The target is an acetyltransferase (GNAT) family protein from Myroides.

Target sequence: MITIEKKSIQEQPSKTELESYVTFLHTNLEEYGDKKEDIEKALNYALAKDNKPGGFILIAKSETSKILGITVILDTLMEQFIPEHILVYIATDSNQRGKGIGRKLMQEAIQETKGSIALHVEPQNPAKILYEKLGFENKYLEMRLTK

Starting minibinder, 80 residues: QPSASKRILLQARTAGEQLYADAEGLSPAEYARRLRSISDRGNREAERNIPDDVPGRSVLAFIFSQYAQYGEQLAREQAQ

Structure prediction before any mutation:
Amino acid sequence: MITIEKKSIQEQPSKTELESYVTFLHTNLEEYGDKKEDIEKALNYALAKDNKPGGFILIAKSETSKILGITVILDTLMEQFIPEHILVYIATDSNQRGKGIGRKLMQEAIQETKGSIALHVEPQNPAKILYEKLGFENKYLEMRLTK
Amino acid sequence: QPSASKRILLQARTAGEQLYADAEGLSPAEYARRLRSISDRGNREAERNIPDDVPGRSVLAFIFSQYAQYGEQLAREQAQ
Repeated sequence: MITIEKKSIQEQPSKTELESYVTFLHTNLEEYGDKKEDIEKALNYALAKDNKPGGFILIAKSETSKILGITVILDTLMEQFIPEHILVYIATDSNQRGKGIGRKLMQEAIQETKGSIALHVEPQNPAKILYEKLGFENKYLEMRLTK
Repeated sequence: QPSASKRILLQARTAGEQLYADAEGLSPAEYARRLRSISDRGNREAERNIPDDVPGRSVLAFIFSQYAQYGEQLAREQAQ
């Protein structure tokens, strides 16, 4: 049985829990990840530390409280046509593939938000298929000039 | 009292809303120039005040990318 916990300014993780989220994300985001310090800053943003804008963290857990997946949502403070939320991280335990954890996390994230959610995904990332099945549309292409 | 990152985001929201309200009176080139000015100012403030707030700076960049896409959509609609 998989349960999903939500952490936010209203229900904050302990210090030990927060450290476990950083470690899980750092390990399981692999080539799509960030330094641990930047992951921690994103979690603190979601938890509204230092009066940051806020958001939330979803944690999928097994019956033994093993972390199976995490997603992180940040608030943009925007309304109207600019999405109110950005999904900045989603990771699942690489040893738990094919069990629908990513779908469960995404479905919960959609249910826990009132406005639109945006994300960036590399074209080769297999998660793109899941997002399209959930109703995400590729509305814009990023055009980048690197100098 | 909001953090520097929240303050900078709210300032970007105010500037973007004003640009959005004025957008139909502007050429696409003028829209792009005004958006670049707003974006450059916001990025300079973020570098000075929140240099290490990677998520806050990423959200700010996202906001300006959305206003840029709006301007491109307006240009495409005018070309039809």

All structures and effects described here come from structure prediction, and none has been measured.

The first step is V59M, in the binder's third helix, and computed binding goes down. The valine sits among target residues Y45, T76 and I86. Methionine keeps Y45 and I86 and reaches L74, but gives up T76. Farther away, binder S3 loses its hydrogen bond to the backbone of target N51, and binder D53 its salt bridge to target K52. The longer side chain may be shifting how the binder sits. The starting design remains the reference, the best design so far, on which each new mutation is made and against which it is judged.

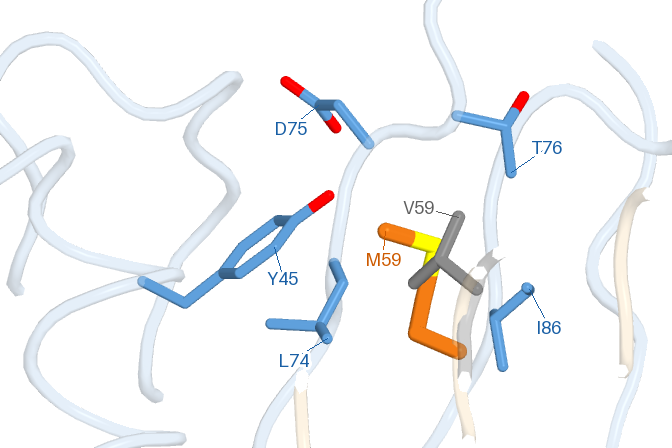
V59M beside target Y45, L74, T76 and I86, with the old side chain in gray, the new one in orange and target residues in blue. These views use one predicted model apiece and draw its polar contacts as dashes; the text follows the consensus of the predictions, so the two can differ.

Q1S, at the binder's N-terminus, comes out behind in the prediction. Glutamine and serine both hydrogen bond to target N51 through their backbone, an interaction that needs no particular side chain. The contacts do not explain the drop, and Q1 stays.

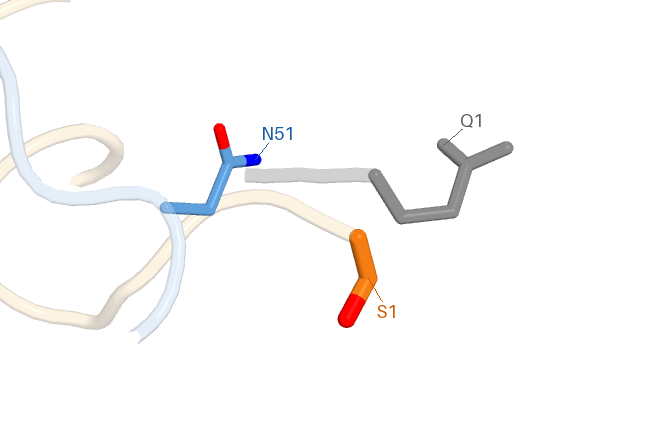
Q1S next to target N51.

With R13A, in the first helix, predicted affinity decreases sharply. The arginine hydrogen bonds to the backbone of target L77, lies against M78 and forms a salt bridge with E79. A methyl group has neither the reach nor the polar tip for this, and the model can no longer place the binder with confidence. That suggests an anchoring role for R13, though it does not tell us which of its interactions matters most.

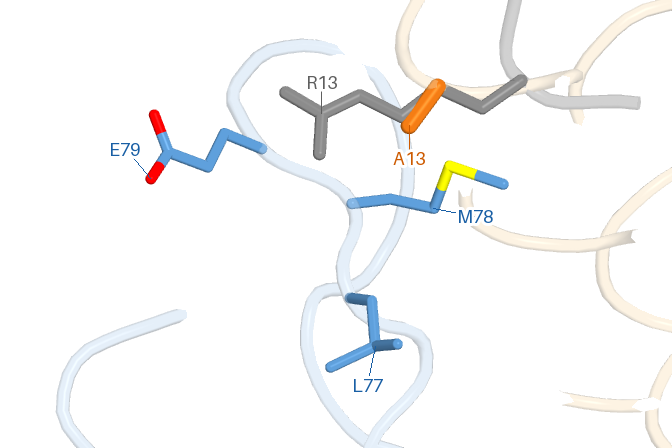
R13A with target L77, M78 and E79.

G56A, in the third helix, is expected to help. Glycine only grazes target Y45, whereas the alanine methyl rests against it. Two contacts also appear elsewhere, binder K6 against target N51 and binder I63 against target I82. The methyl probably fills a small gap beside the tyrosine, and alanine's greater preference for a helix may steady this segment as well. The G56A design becomes the reference.

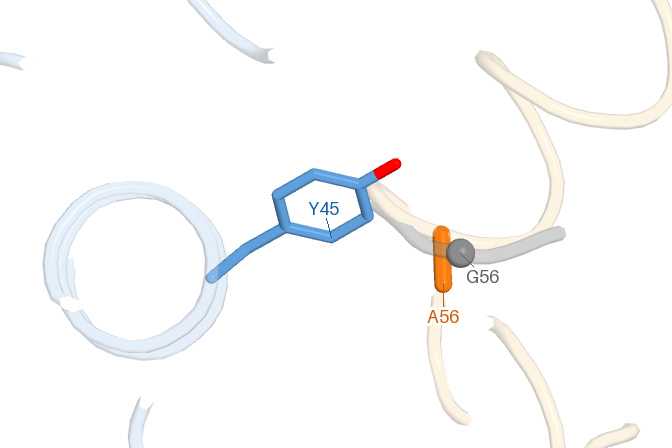
G56A beside target Y45.

Farther along the same helix, Q66E leaves computed binding about where it was. The glutamine touches target I82. Glutamate keeps that contact, adds target P83 and Y140, and forms a salt bridge with K139. One might expect a gain from this, but a charged group gives up favorable interactions with water as it enters an interface, and that cost may cancel the benefit. The mutation is not kept.

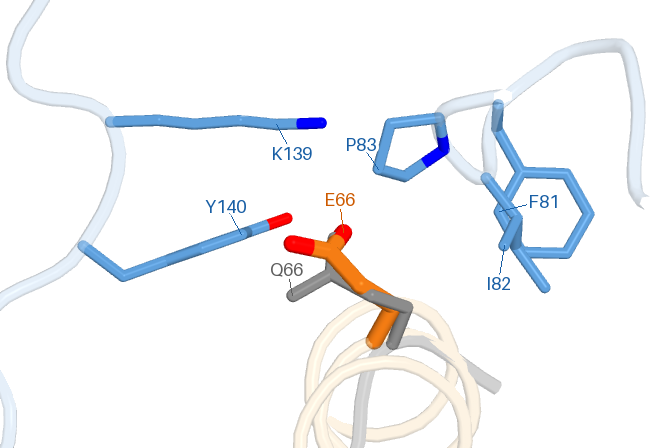
Q66E among target I82, P83, K139 and Y140.

K6S, in the first helix, is expected to hurt. Lysine uses its whole length here, hydrogen bonding to target N51 while lying along N51, P53 and L77. Serine manages a hydrogen bond to the backbone of N51 but makes none of the packing contacts, and binder L9 also loses touch with target P53. Since a hydrogen bond survives, the likelier cause is the missing hydrocarbon stem of the lysine. The reference keeps K6.

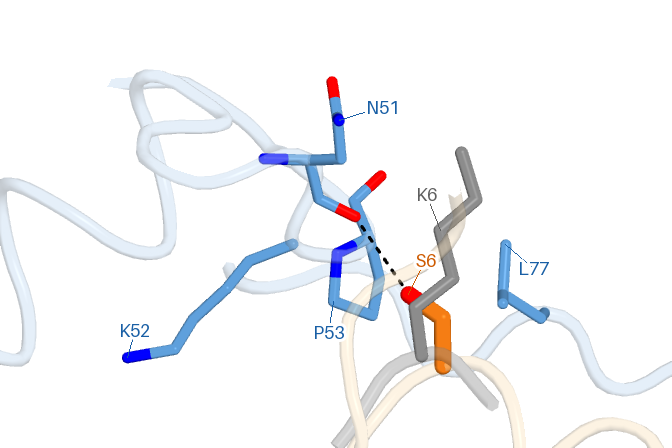
K6S with target N51, P53 and L77.

Computed binding goes down steeply with I63M, in the third helix. Methionine touches the same target residues as isoleucine, T76, M78 and I82, so the visible change is in the neighbors. One turn along the helix, binder Q66 parts from target I82 and binder Y67 from target F81. A reasonable reading is that space at position 63 is limited, and a longer side chain props the helix away from the target loop. The mutation is dropped.

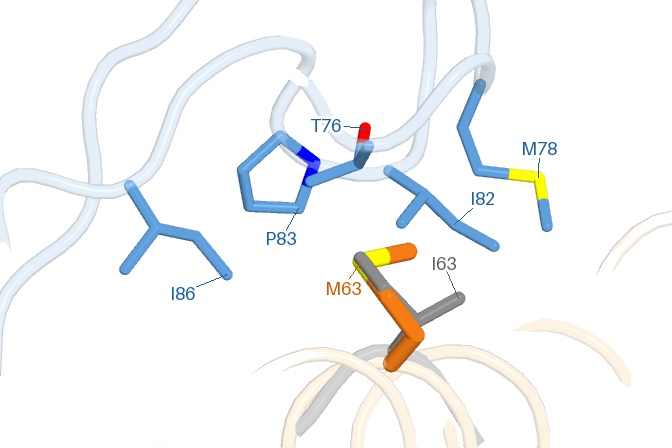
I63M among target T76, M78 and I82.

Y67V, also in the third helix, comes out behind the reference in the prediction. Valine still touches target F81 and I82, as the tyrosine does, but contacts shift across the interface. Binder L9, P55 and F62 pick up target L77, D38 and L119, respectively. Meanwhile binder D52 loses its backbone hydrogen bond to target K41, and binder V54 and F62 lose target D38 and P83. The broad aromatic ring probably covers F81 and I82 better than valine can, and the new contacts apparently do not compensate. Y67 stays.

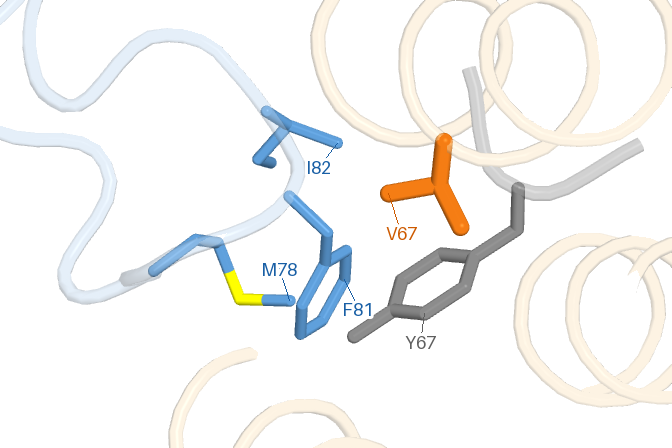
Y67V beside target M78, F81 and I82.

R13L returns to the first helix, and predicted affinity decreases by a wide margin. In the current reference the arginine hydrogen bonds to the backbone of target L77 and leans on M78, without the E79 salt bridge seen at the start. Leucine could in principle pack against a methionine, but its side chain cannot donate a hydrogen bond, and the variant has no reliable predicted placement. Hydrophobic bulk alone seems insufficient here, and R13 is retained.

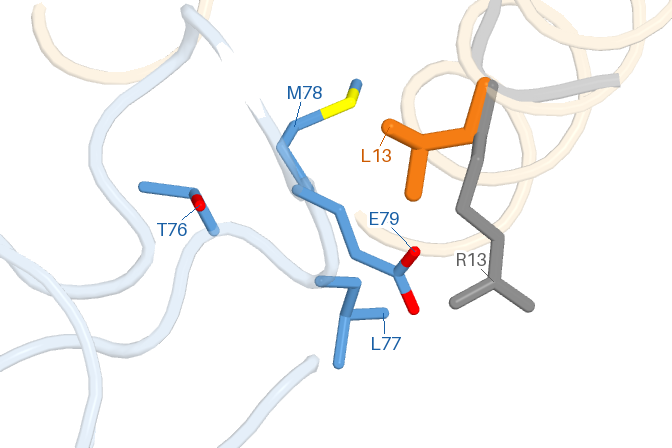
R13L laid onto the earlier design's pose, with target T76, L77, M78 and E79.

With I63V, computed binding goes up substantially. Valine is one carbon smaller than isoleucine, yet it holds the same target partners, T76, M78 and I82, and binder V59 now gains a contact with target T76. Together with the methionine result, this points to a tight site. The long side chain appears to crowd it, while the compact, branched one may let the third helix settle closer. This design, carrying G56A+I63V, becomes the reference.

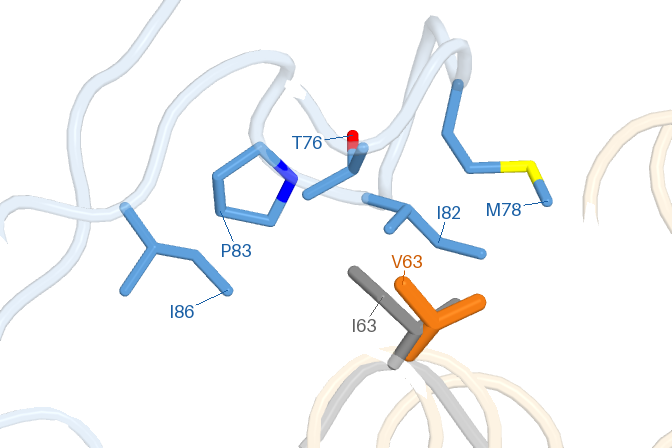
I63V among target T76, M78 and I82.

V54P, at the start of the third helix, comes out about level in the prediction. Proline rests against target D38 just as valine does, and binder D52 gains a salt bridge with target K41. Proline is often tolerated in the first turn of a helix, where its missing amide hydrogen is not needed for helical hydrogen bonding. The added charge pair brings no evident net benefit, and the reference keeps V54.

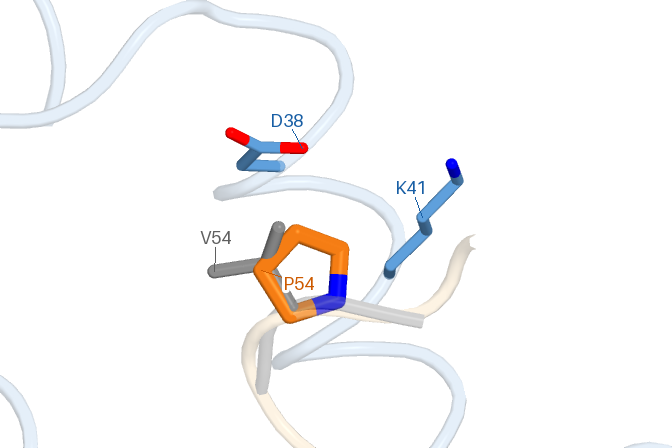
V54P near target D38 and K41.

Q66E is tried again, now on the G56A+I63V background, and predicted affinity is essentially unchanged. Where glutamine touches only target I82, glutamate touches I82 and P83 and again pairs with K139, this time without the Y140 contact. The same salt bridge has now appeared in two backgrounds without improving either, which suggests it is worth about what it costs. Q66 stays.

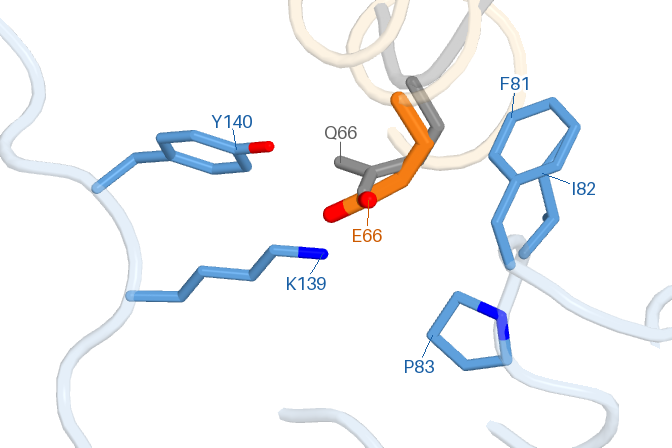
Q66E with target I82, P83, K139 and Y140.

R13F is expected to hurt badly. It replaces the arginine that hydrogen bonds to the backbone of target L77 and lies against M78, and the model finds no dependable arrangement for the complex. Phenylalanine is large, and aromatic rings often sit well against methionine, so a lack of size is unlikely to be the whole problem. Like alanine and leucine, it has no positive charge and no side-chain hydrogen bond donor. It is not carried forward.

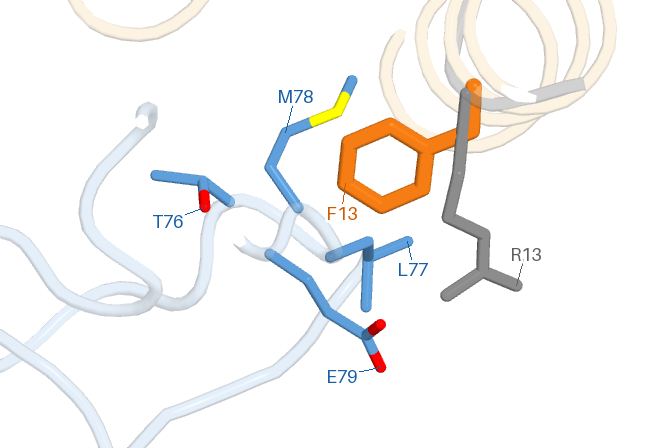
R13F laid onto the earlier design's pose, with target T76, L77, M78 and E79.

With R13K, computed binding holds roughly steady. Lysine reproduces both the hydrogen bond to the backbone of target L77 and the contact with M78. This helps make sense of the other mutations at position 13: the guanidinium group itself appears dispensable, provided a long, flexible side chain delivers a positively charged donor to that backbone. These variants do not separate the charge from the hydrogen bond. Lysine offers no predicted advantage, so the reference keeps arginine.

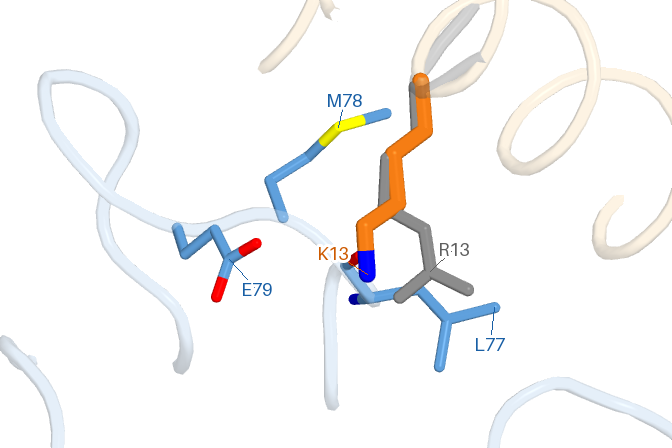
R13K beside target L77, M78 and E79.

P2M, in the N-terminal loop, makes no appreciable difference to predicted affinity. Proline only brushes target N51, and methionine does no more. The larger hydrophobic side chain seems to find nothing to settle against, and the reference is unchanged.

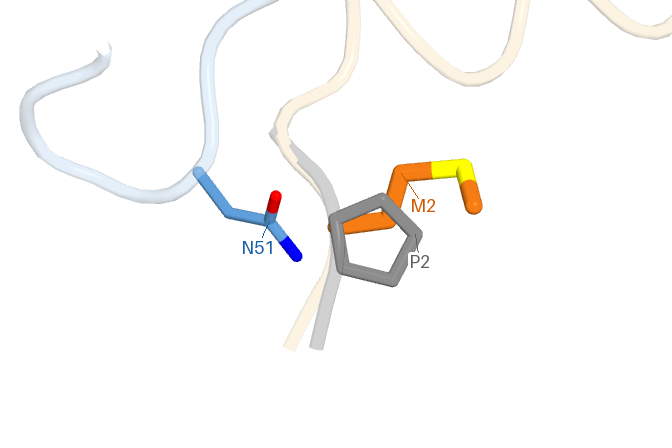
P2M next to target N51.

Y70R, in the third helix, comes out about even with the reference in the prediction. Tyrosine lies against target F81, and arginine does the same. Its long stem and flat guanidinium group can both sit against an aromatic ring, which may be why it can stand in for tyrosine at this end of the interface. The mutation is not adopted.

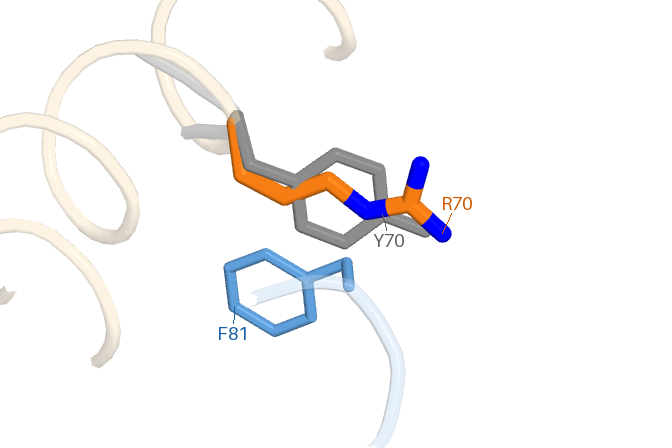
Y70R beside target F81.

The best design overall is G56A+I63V, which comes out far ahead of the starting design in the prediction and has a confidently modelled interface.

Final sequence: QPSASKRILLQARTAGEQLYADAEGLSPAEYARRLRSISDRGNREAERNIPDDVPARSVLAFVFSQYAQYGEQLAREQAQ

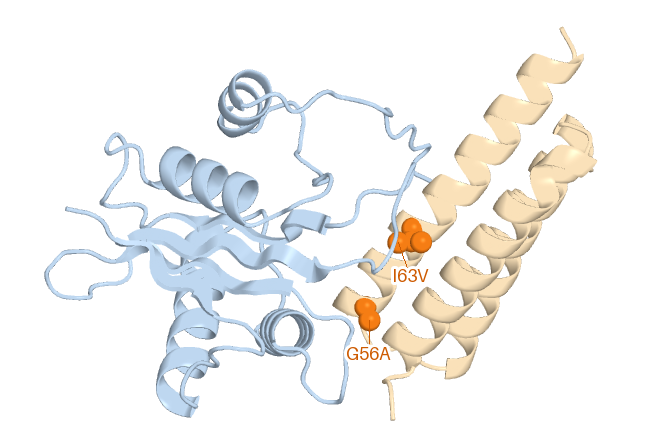
The whole final complex, with the target in pale blue, the binder in pale orange and the side chains changed by G56A+I63V as orange spheres.

Against this target, the predictions favor a closely fitting third helix with modestly sized hydrophobic side chains at its center. Alanine suits binder position 56, against target Y45. Valine suits position 59, among target Y45, L74, T76 and I86, and position 63, against target T76, M78 and I82. Methionine is disfavored at both 59 and 63, and at 63 even isoleucine appears too large. At position 67, by contrast, the broad tyrosine is preferred to valine over target F81 and I82. Binder F62 adds contacts with target P83, I86 and A118, although no step tests it.

On the first helix, the predictions favor long, positively charged side chains that both pack and hydrogen bond. That means lysine rather than serine at position 6, along target N51, P53 and L77, and arginine or lysine at position 13, reaching the backbone of target L77. Nonpolar residues at 13 are the clearest thing to avoid, since each one tried leaves the modelled complex uncertain. Glutamine is preferred to serine at position 1, for no reason visible in the contacts. Binder positions 2, 54, 66 and 70 tolerate the replacements tried, and extra salt bridges to target K41 or K139 bring no clear gain in computed binding.